# Side-chain replacements in a minibinder against a GSKIP domain-containing protein

An arginine projects from a strand of the target, a GSKIP domain-containing protein from Agaricomycetidae, and meets both an aspartate and a phenylalanine of the starting binder. Around it lie more arginines, small strand residues and a serine-rich loop.

Target sequence: MSTSFYHTELSKALSEQAFGLARFDICRSSSPHEATASVTLLEGRTIRITLTARGYQVRTASTDEDQIFESIEGLLQAVSPAYEGRRREALFSRLRSLS

Starting binder, 94 residues: MKKVIELLEEIIELLEDIIKNNSEESKDKVVDVAEELMYEVEEAKEKGEKISEEDFRLVGVIYELLVQGSDNYTLEMYQFDYDDLKKILKKLKQ

A model of the two together, with the target as the first chain:
């Protein structure tokens, strides 16, 4: 199977959010239907993200139910207060540079 | 399906040992057992046995991340796999 669109998209999305993450590991095998990664948050917790045509699905250690988000930013905002703080700082920095 | 259940029980035991004791021996062995599990789950799926598409894909993801993750596999990742595989085992035993 060739490299999937979802693998490429998930890789790009997580790389762009690296400022707000401790680390991530993307499953190397390609699937035409999905891509999966393990992500360690700044809080030290590990989550699992699966990207499909339905969006970004998250699993956490503290909940048994999956949630689906339309964007990686929305997902990380929902599960990581530390990410939200880093994101706000990055946004404020960019707004200052535009003035 | 009996083999899939046996392998699930074996992996879950290894994951418990890893989580409780940080056992390097169990970390090596769990990769080998996960490979066997993936093979048996693929065969079971092809035969039309009672494995949901979601659970089939989840076993595949767990196997691939275990193979890839070696030095960087955290205890939280092992815990995540343990919880997921216990749920699958519970479904198969119902």
């Amino acid at each position: 199977m060739s490299t999937s669109f979802y693998h490429t998209e998930l890789s790009k999305a997580l790389s762009e959010q690296a400022f707000g993450l401790a680390r991530f590991d993307i499953c190397r095998s390609s699937s035409p239907h999905e891509a999966t990664a393990s992500v360690t948050l700044l809080e030290g917790r590990t989550i699992r993200i699966t990207l499909t045509a339905r969006g970004y699905q998250v699993r956490t250690a503290s909940t048994d139910e999956d949630q689906i988000f339309e964007s990686i930013e929305g997902l990380l905002q929902a599960v990581s207060p530390a990410y939200e703080g880093r994101r706000r700082e990055a946004l404020f920095s960019r707004l200052r540079s535009l003035s | 399906m009996k083999k899939v259940i046996e392998l699930l029980e074996e992996i879950i035991e290894l994951l418990e040992d890893i989580i409780k004791n940080n056992s390097e021996e169990s970390k090596d062995k769990v990769v080998d057992v996960a490979e066997e599990l993936m093979y048996e789950v693929e065969e079971a799926k092809e035969k039309g046995e009672k494995i949901s598409e979601e659970d089939f894909r989840l076993v595949g993801v767990i196997y691939e991340l275990l193979v890839q993750g070696s030095d960087n596999y955290t205890l939280e990742m092992y815990q995540f796999d343990y919880d997921d595989l216990k749920k699958i085992l519970k479904k198969l035993k119902q």

The binder's third helix lies against target Cys27, Ser29 and Thr36, while its fourth crosses Thr46 and reaches that arginine, Arg48, and its neighbour Arg59. All structures and outcomes here are computed predictions, untested by experiment. Each variant is made from, and compared with, the baseline, meaning the best design so far.

## Gly60 to Glu

The binder is changed by replacing Gly60 with Glu, and predicted binding improves. The glycine, in helix 3, has no steady partner, and the glutamate only grazes target Ser29. Binder Arg57, however, gains hydrogen bonds to that serine's backbone and side chain. The benefit may be indirect, since glutamate favors a helix more than glycine does. Glu60 is kept.

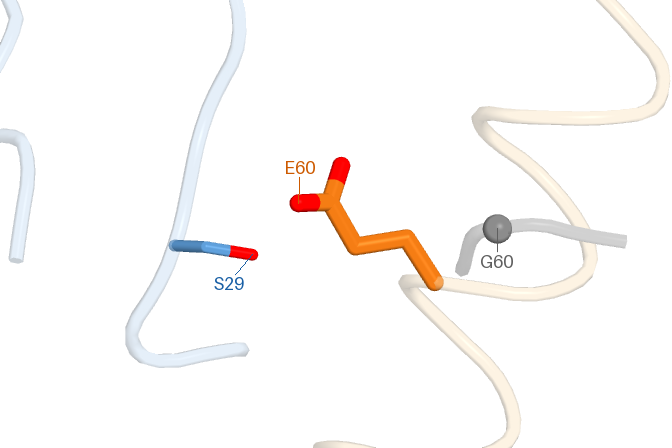
Gly60 to Glu beside target Ser29, with the old residue in gray, the new in orange and the target's in blue. Dashes in these pictures mark polar contacts in a single prediction; the text goes by what most predictions agree on, which may be fewer bonds.

## Glu76 to Phe

The Glu76 to Phe variant's modelled grip is far looser than before. The glutamate, in helix 4, hydrogen-bonds to the backbone of target Thr46. A phenyl ring cannot do that, which may be why this variant has no reliable placement on the target. Glu76 stays.

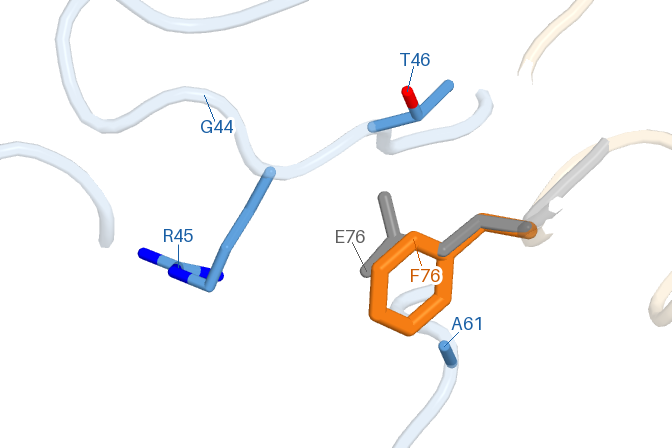
Glu76 to Phe, laid onto the earlier design's pose, near target Gly44, Arg45, Thr46 and Ala61.

## Arg57 to Thr

Arg57 to Thr is predicted to make the binder far inferior to the baseline. From helix 3, the arginine hydrogen-bonds to target Ser29, rests against Ser30 and forms a salt bridge with Glu34. With threonine, no trustworthy complex emerges, plausibly because it lacks both reach and charge. Arg57 is retained.

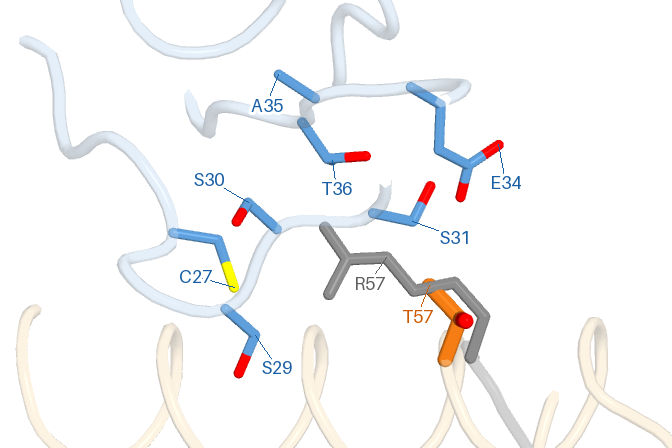
Arg57 to Thr, with target Ser29, Ser30, Ser31 and Glu34.

## Asn72 to Asp

Replacing Asn72 with Asp has no net effect on computed binding. This binder loop residue lies against target Arg23 either way. Aspartate adds a salt bridge, while binder Gln68 loses contact with target Cys27. The new charge pair may barely repay the cost of shedding water. The baseline keeps Asn72.

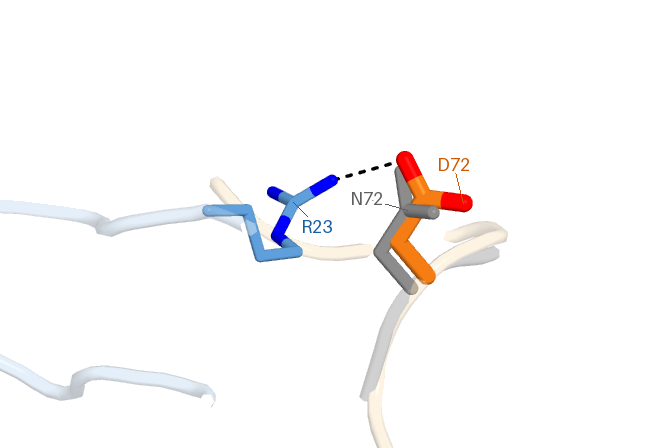
Asn72 to Asp beside target Arg23.

## Glu76 to Asp

The Glu76 to Asp variant's predicted hold is tighter than before. Aspartate preserves the hydrogen bond to the backbone of target Thr46 and also nestles against that residue. Being one methylene shorter, it probably makes the same bond with a closer fit and less flexibility to lose. Asp76 is carried forward.

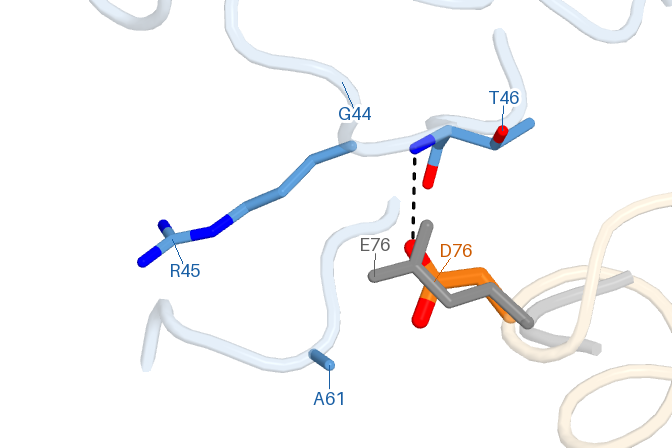
Glu76 to Asp among target Gly44, Arg45, Thr46 and Ala61.

## Arg57 to Leu

In terms of expected binding, Arg57 to Leu leaves the design well below the baseline. Leucine touches target Ser29, Ser30 and Glu34 but offers them no hydrogen bond or salt bridge. Binder Gln68 and Asp76 also lose their bonds to the backbone of target Arg28 and Thr46, respectively. Nonpolar contact seems insufficient on this polar loop, and Arg57 stays.

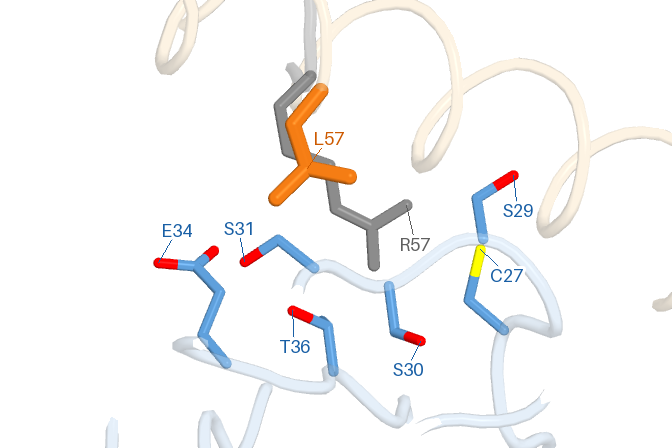
Arg57 to Leu, with target Ser29, Ser30 and Glu34.

## Tyr73 to Leu and Asp83 to Arg

The binder takes Tyr73 to Leu and Asp83 to Arg together, and predicted binding is enhanced. In the binder's loop, the tyrosine only brushes target Arg48, and leucine finds no steady partner. In helix 4, Asp83 hardly reaches target Arg59. Arginine there hydrogen-bonds to the backbone of target Thr60, Ala61 and Thr63 and pairs with Asp64, despite the like charge of Arg59 nearby. Binder Lys87 also gains a salt bridge to Asp64. The contacts point to position 83, but the replacements are not tested separately. Both are kept.

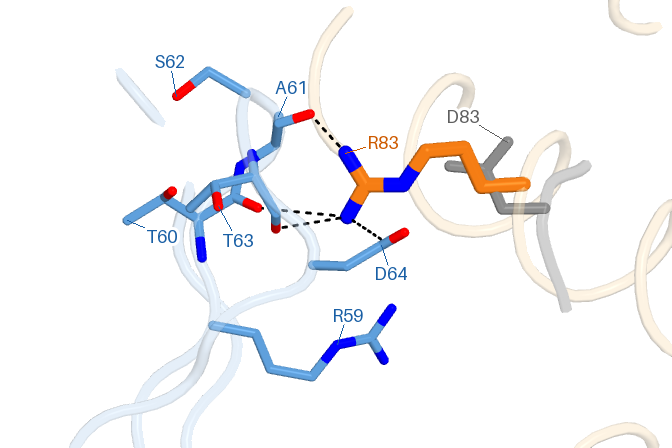
Asp83 to Arg alongside the target stretch from Arg59 to Asp64.

## Asp84 to Ser

The Asp84 to Ser variant's computed grip is much weaker. The aspartate, in helix 4, forms a salt bridge with target Arg59, and with serine the binder cannot be placed with confidence. A small neutral hydroxyl is apparently no substitute for the charge. Asp84 remains.

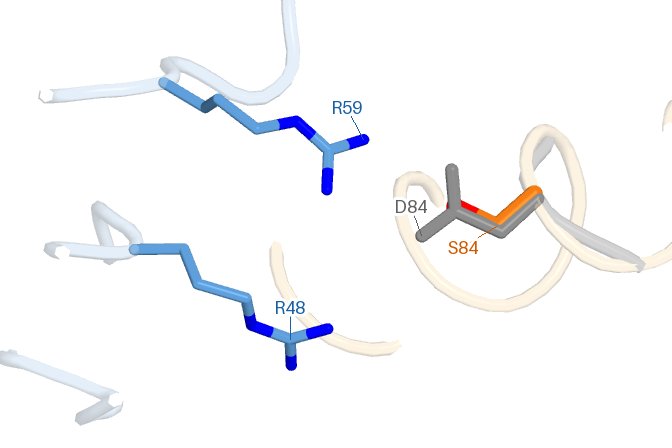
Asp84 to Ser, laid onto the earlier design's pose, with target Arg48 and Arg59.

## Phe80 to Ile and Arg83 to Asn

Phe80 to Ile with Arg83 to Asn makes the binder superior to the baseline in predicted binding. Isoleucine, in helix 4, keeps the ring's contacts with target Ile47, Arg48, Thr60 and Ala61 but no longer meets Arg59. Asn83 retains the bond to the Ala61 backbone, giving up the arginine's other bonds along with its like-charge encounter with Arg59.

Helix 3 adjusts too: binder Arg57, Leu65 and Gln68 gain contact with target Ser31, Arg48 and Cys27, respectively, while binder Glu64 loses its hydrogen bonds to target Ser29. Better seating or less repulsion could explain the gain, and neither replacement can claim it alone. Both enter the baseline.

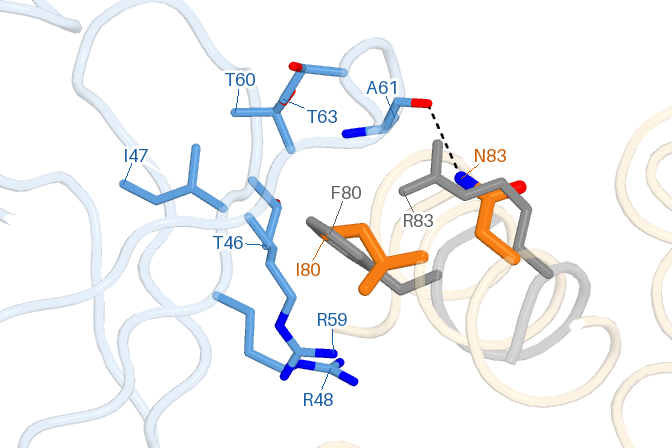
Phe80 to Ile and Arg83 to Asn, with target Ile47, Arg48, Arg59, Thr60 and Ala61.

## Asn72 to Asp and Ile80 to Phe

Combining Asn72 to Asp with Ile80 to Phe severely impairs modelled binding. Position 72 trades a hydrogen bond and close contact with target Arg23 for a salt bridge, and the restored ring again meets target Arg59. Since Asp72 alone is neutral in an earlier baseline, suspicion falls on the ring, though the asparagine now has a hydrogen bond to lose. Neither is adopted.

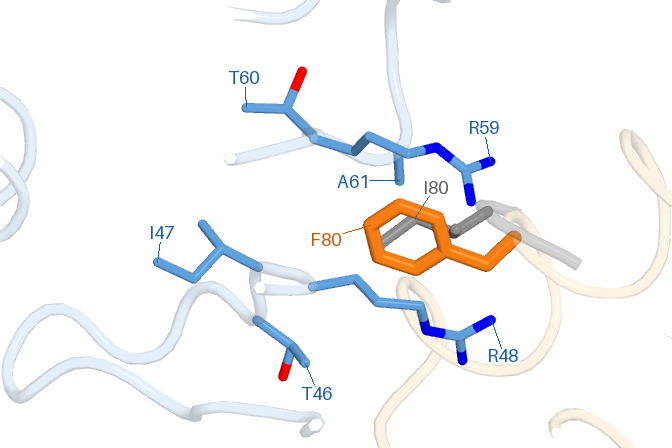
Ile80 to Phe among target Ile47, Arg48, Arg59, Thr60 and Ala61.

## Asp76 to Glu

The Asp76 to Glu variant is predicted to hold the target far more loosely. Glutamate still bonds to the backbone of target Thr46 but no longer sits snugly against it, and binder Arg57, Leu65 and Gln68 lose their recently gained contacts. The extra length may shift the whole binder. Asp76 stays.

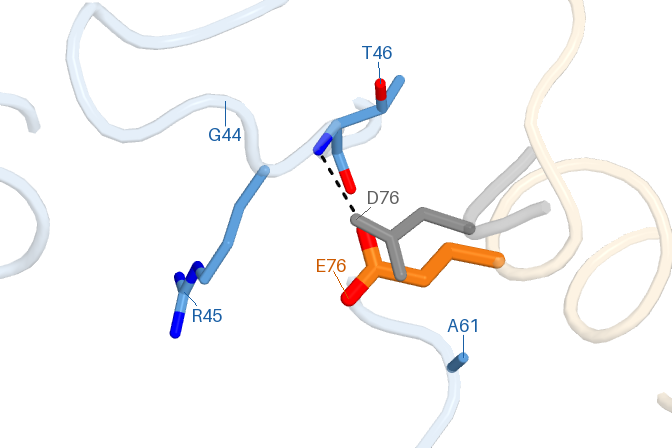
Asp76 to Glu near target Gly44, Arg45, Thr46 and Ala61.

## Ile62 to His and Asn72 to Asp

For computed binding, Ile62 to His with Asn72 to Asp is far inferior to the baseline. Ile62, in helix 3, only skims target Arg48, whereas histidine hydrogen-bonds to it. Asp72 again swaps a hydrogen bond to target Arg23 for a salt bridge. These contacts do not explain so large a loss, and both replacements are dropped.

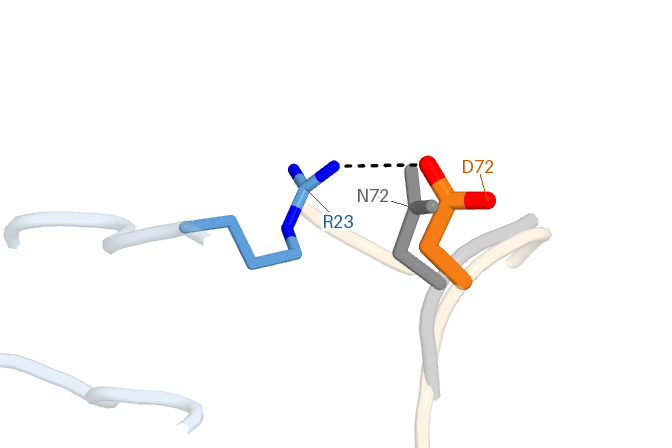
Asn72 to Asp next to target Arg23.

## Arg57 to Asn

The binder is changed by Arg57 to Asn, and a large predicted impairment follows. Asparagine makes no lasting target contact, so the bonds to target Ser29 and Glu34 disappear. Polarity without length and positive charge appears inadequate, and the baseline keeps its arginine.

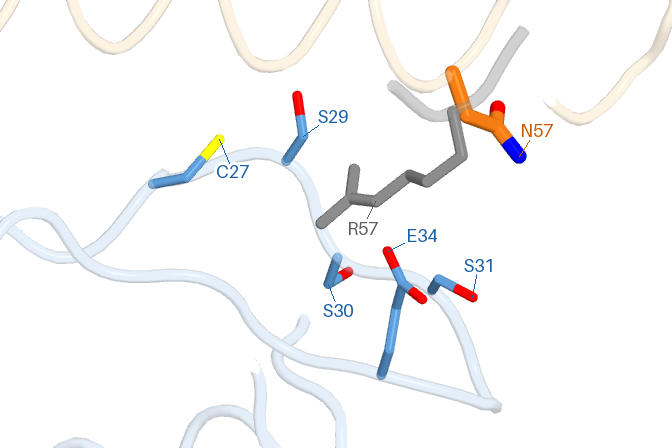
Arg57 to Asn, with target Ser29, Ser30, Ser31 and Glu34.

## Asp81 to Ser and Asp84 to Ala

With Asp81 to Ser and Asp84 to Ala, the expected grip is far looser. These helix 4 aspartates pair with target Arg48 and Arg59, respectively, and without them no dependable binding arrangement is found. Replacing Asp84 alone is already very costly, so the share due to Asp81 is unclear. Both aspartates stay.

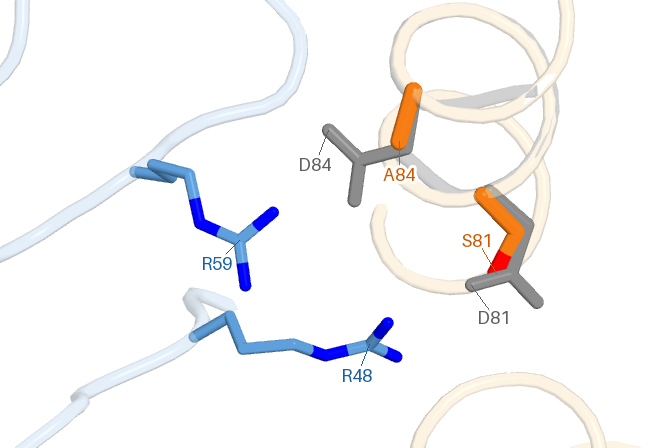
Asp81 to Ser and Asp84 to Ala, laid onto the earlier design's pose, with target Arg48 and Arg59.

## Leu58 to Val and Asp76 to Asn

Leu58 to Val with Asp76 to Asn is predicted to make a much poorer binder than the baseline. In helix 3, valine loses the leucine's marginal contact with target Arg59. Asn76 keeps the backbone hydrogen bond to target Thr46 but loses the close fit against Thr46 and Ala61. The carboxylate may matter as well as the length, although a cost from Val58 cannot be excluded. Neither is kept.

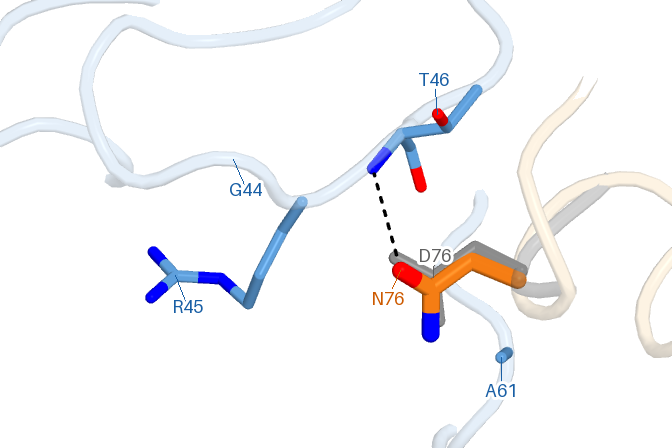
Asp76 to Asn beside target Gly44, Arg45, Thr46 and Ala61.

## Asp76 to Glu and Gln79 to Glu

The binder takes Asp76 to Glu and Gln79 to Glu, and modelled binding falls sharply. Glu76 now lies against target Arg45, having lost the bond to Thr46 and the contact with Ala61. Position 79, also in helix 4, touches target Ala61 either way. Glu76 is harmful alone and may account for the result. The baseline is unchanged.

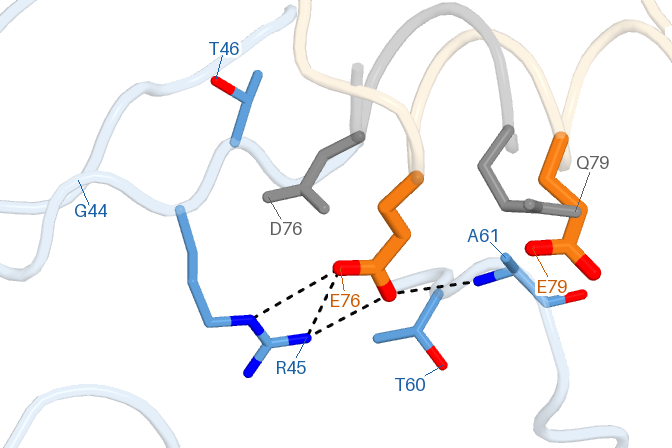
Asp76 to Glu and Gln79 to Glu, with target Arg45, Thr46, Thr60 and Ala61.

## The resulting design and what the target favors

The best design carries Gly60 to Glu, Tyr73 to Leu, Glu76 to Asp, Phe80 to Ile and Asp83 to Asn. Its predicted binding is far better than that of the start, and its interface is modelled with confidence.

Final sequence: MKKVIELLEEIIELLEDIIKNNSEESKDKVVDVAEELMYEVEEAKEKGEKISEEDFRLVEVIYELLVQGSDNLTLDMYQIDYNDLKKILKKLKQ

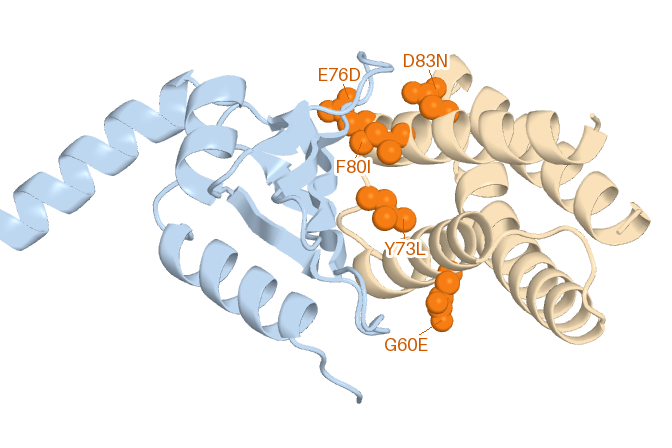
The whole final complex, with the target in pale blue, the binder in pale orange and side chains that differ from the start as orange spheres.

On binder helix 3, the predictions favor a long, positive arginine at 57 for target Ser29 and Glu34, and glutamate over glycine at 60. Binder Val61, Leu65 and Met77 supply nonpolar contact and Gln68 bonds to the target backbone, though none of these is varied.

On helix 4, they favor a short carboxylate at 76 against target Thr46, and an aspartate at 84 facing target Arg59, probably supported by Asp81 facing target Arg48. They also prefer a compact hydrophobic residue at 80 paired with a neutral hydrogen-bonding one at 83. The things to avoid are shorter, uncharged residues at 57, longer or aromatic ones at 76, and loss of the negative charge on helix 4 opposite the target's arginines.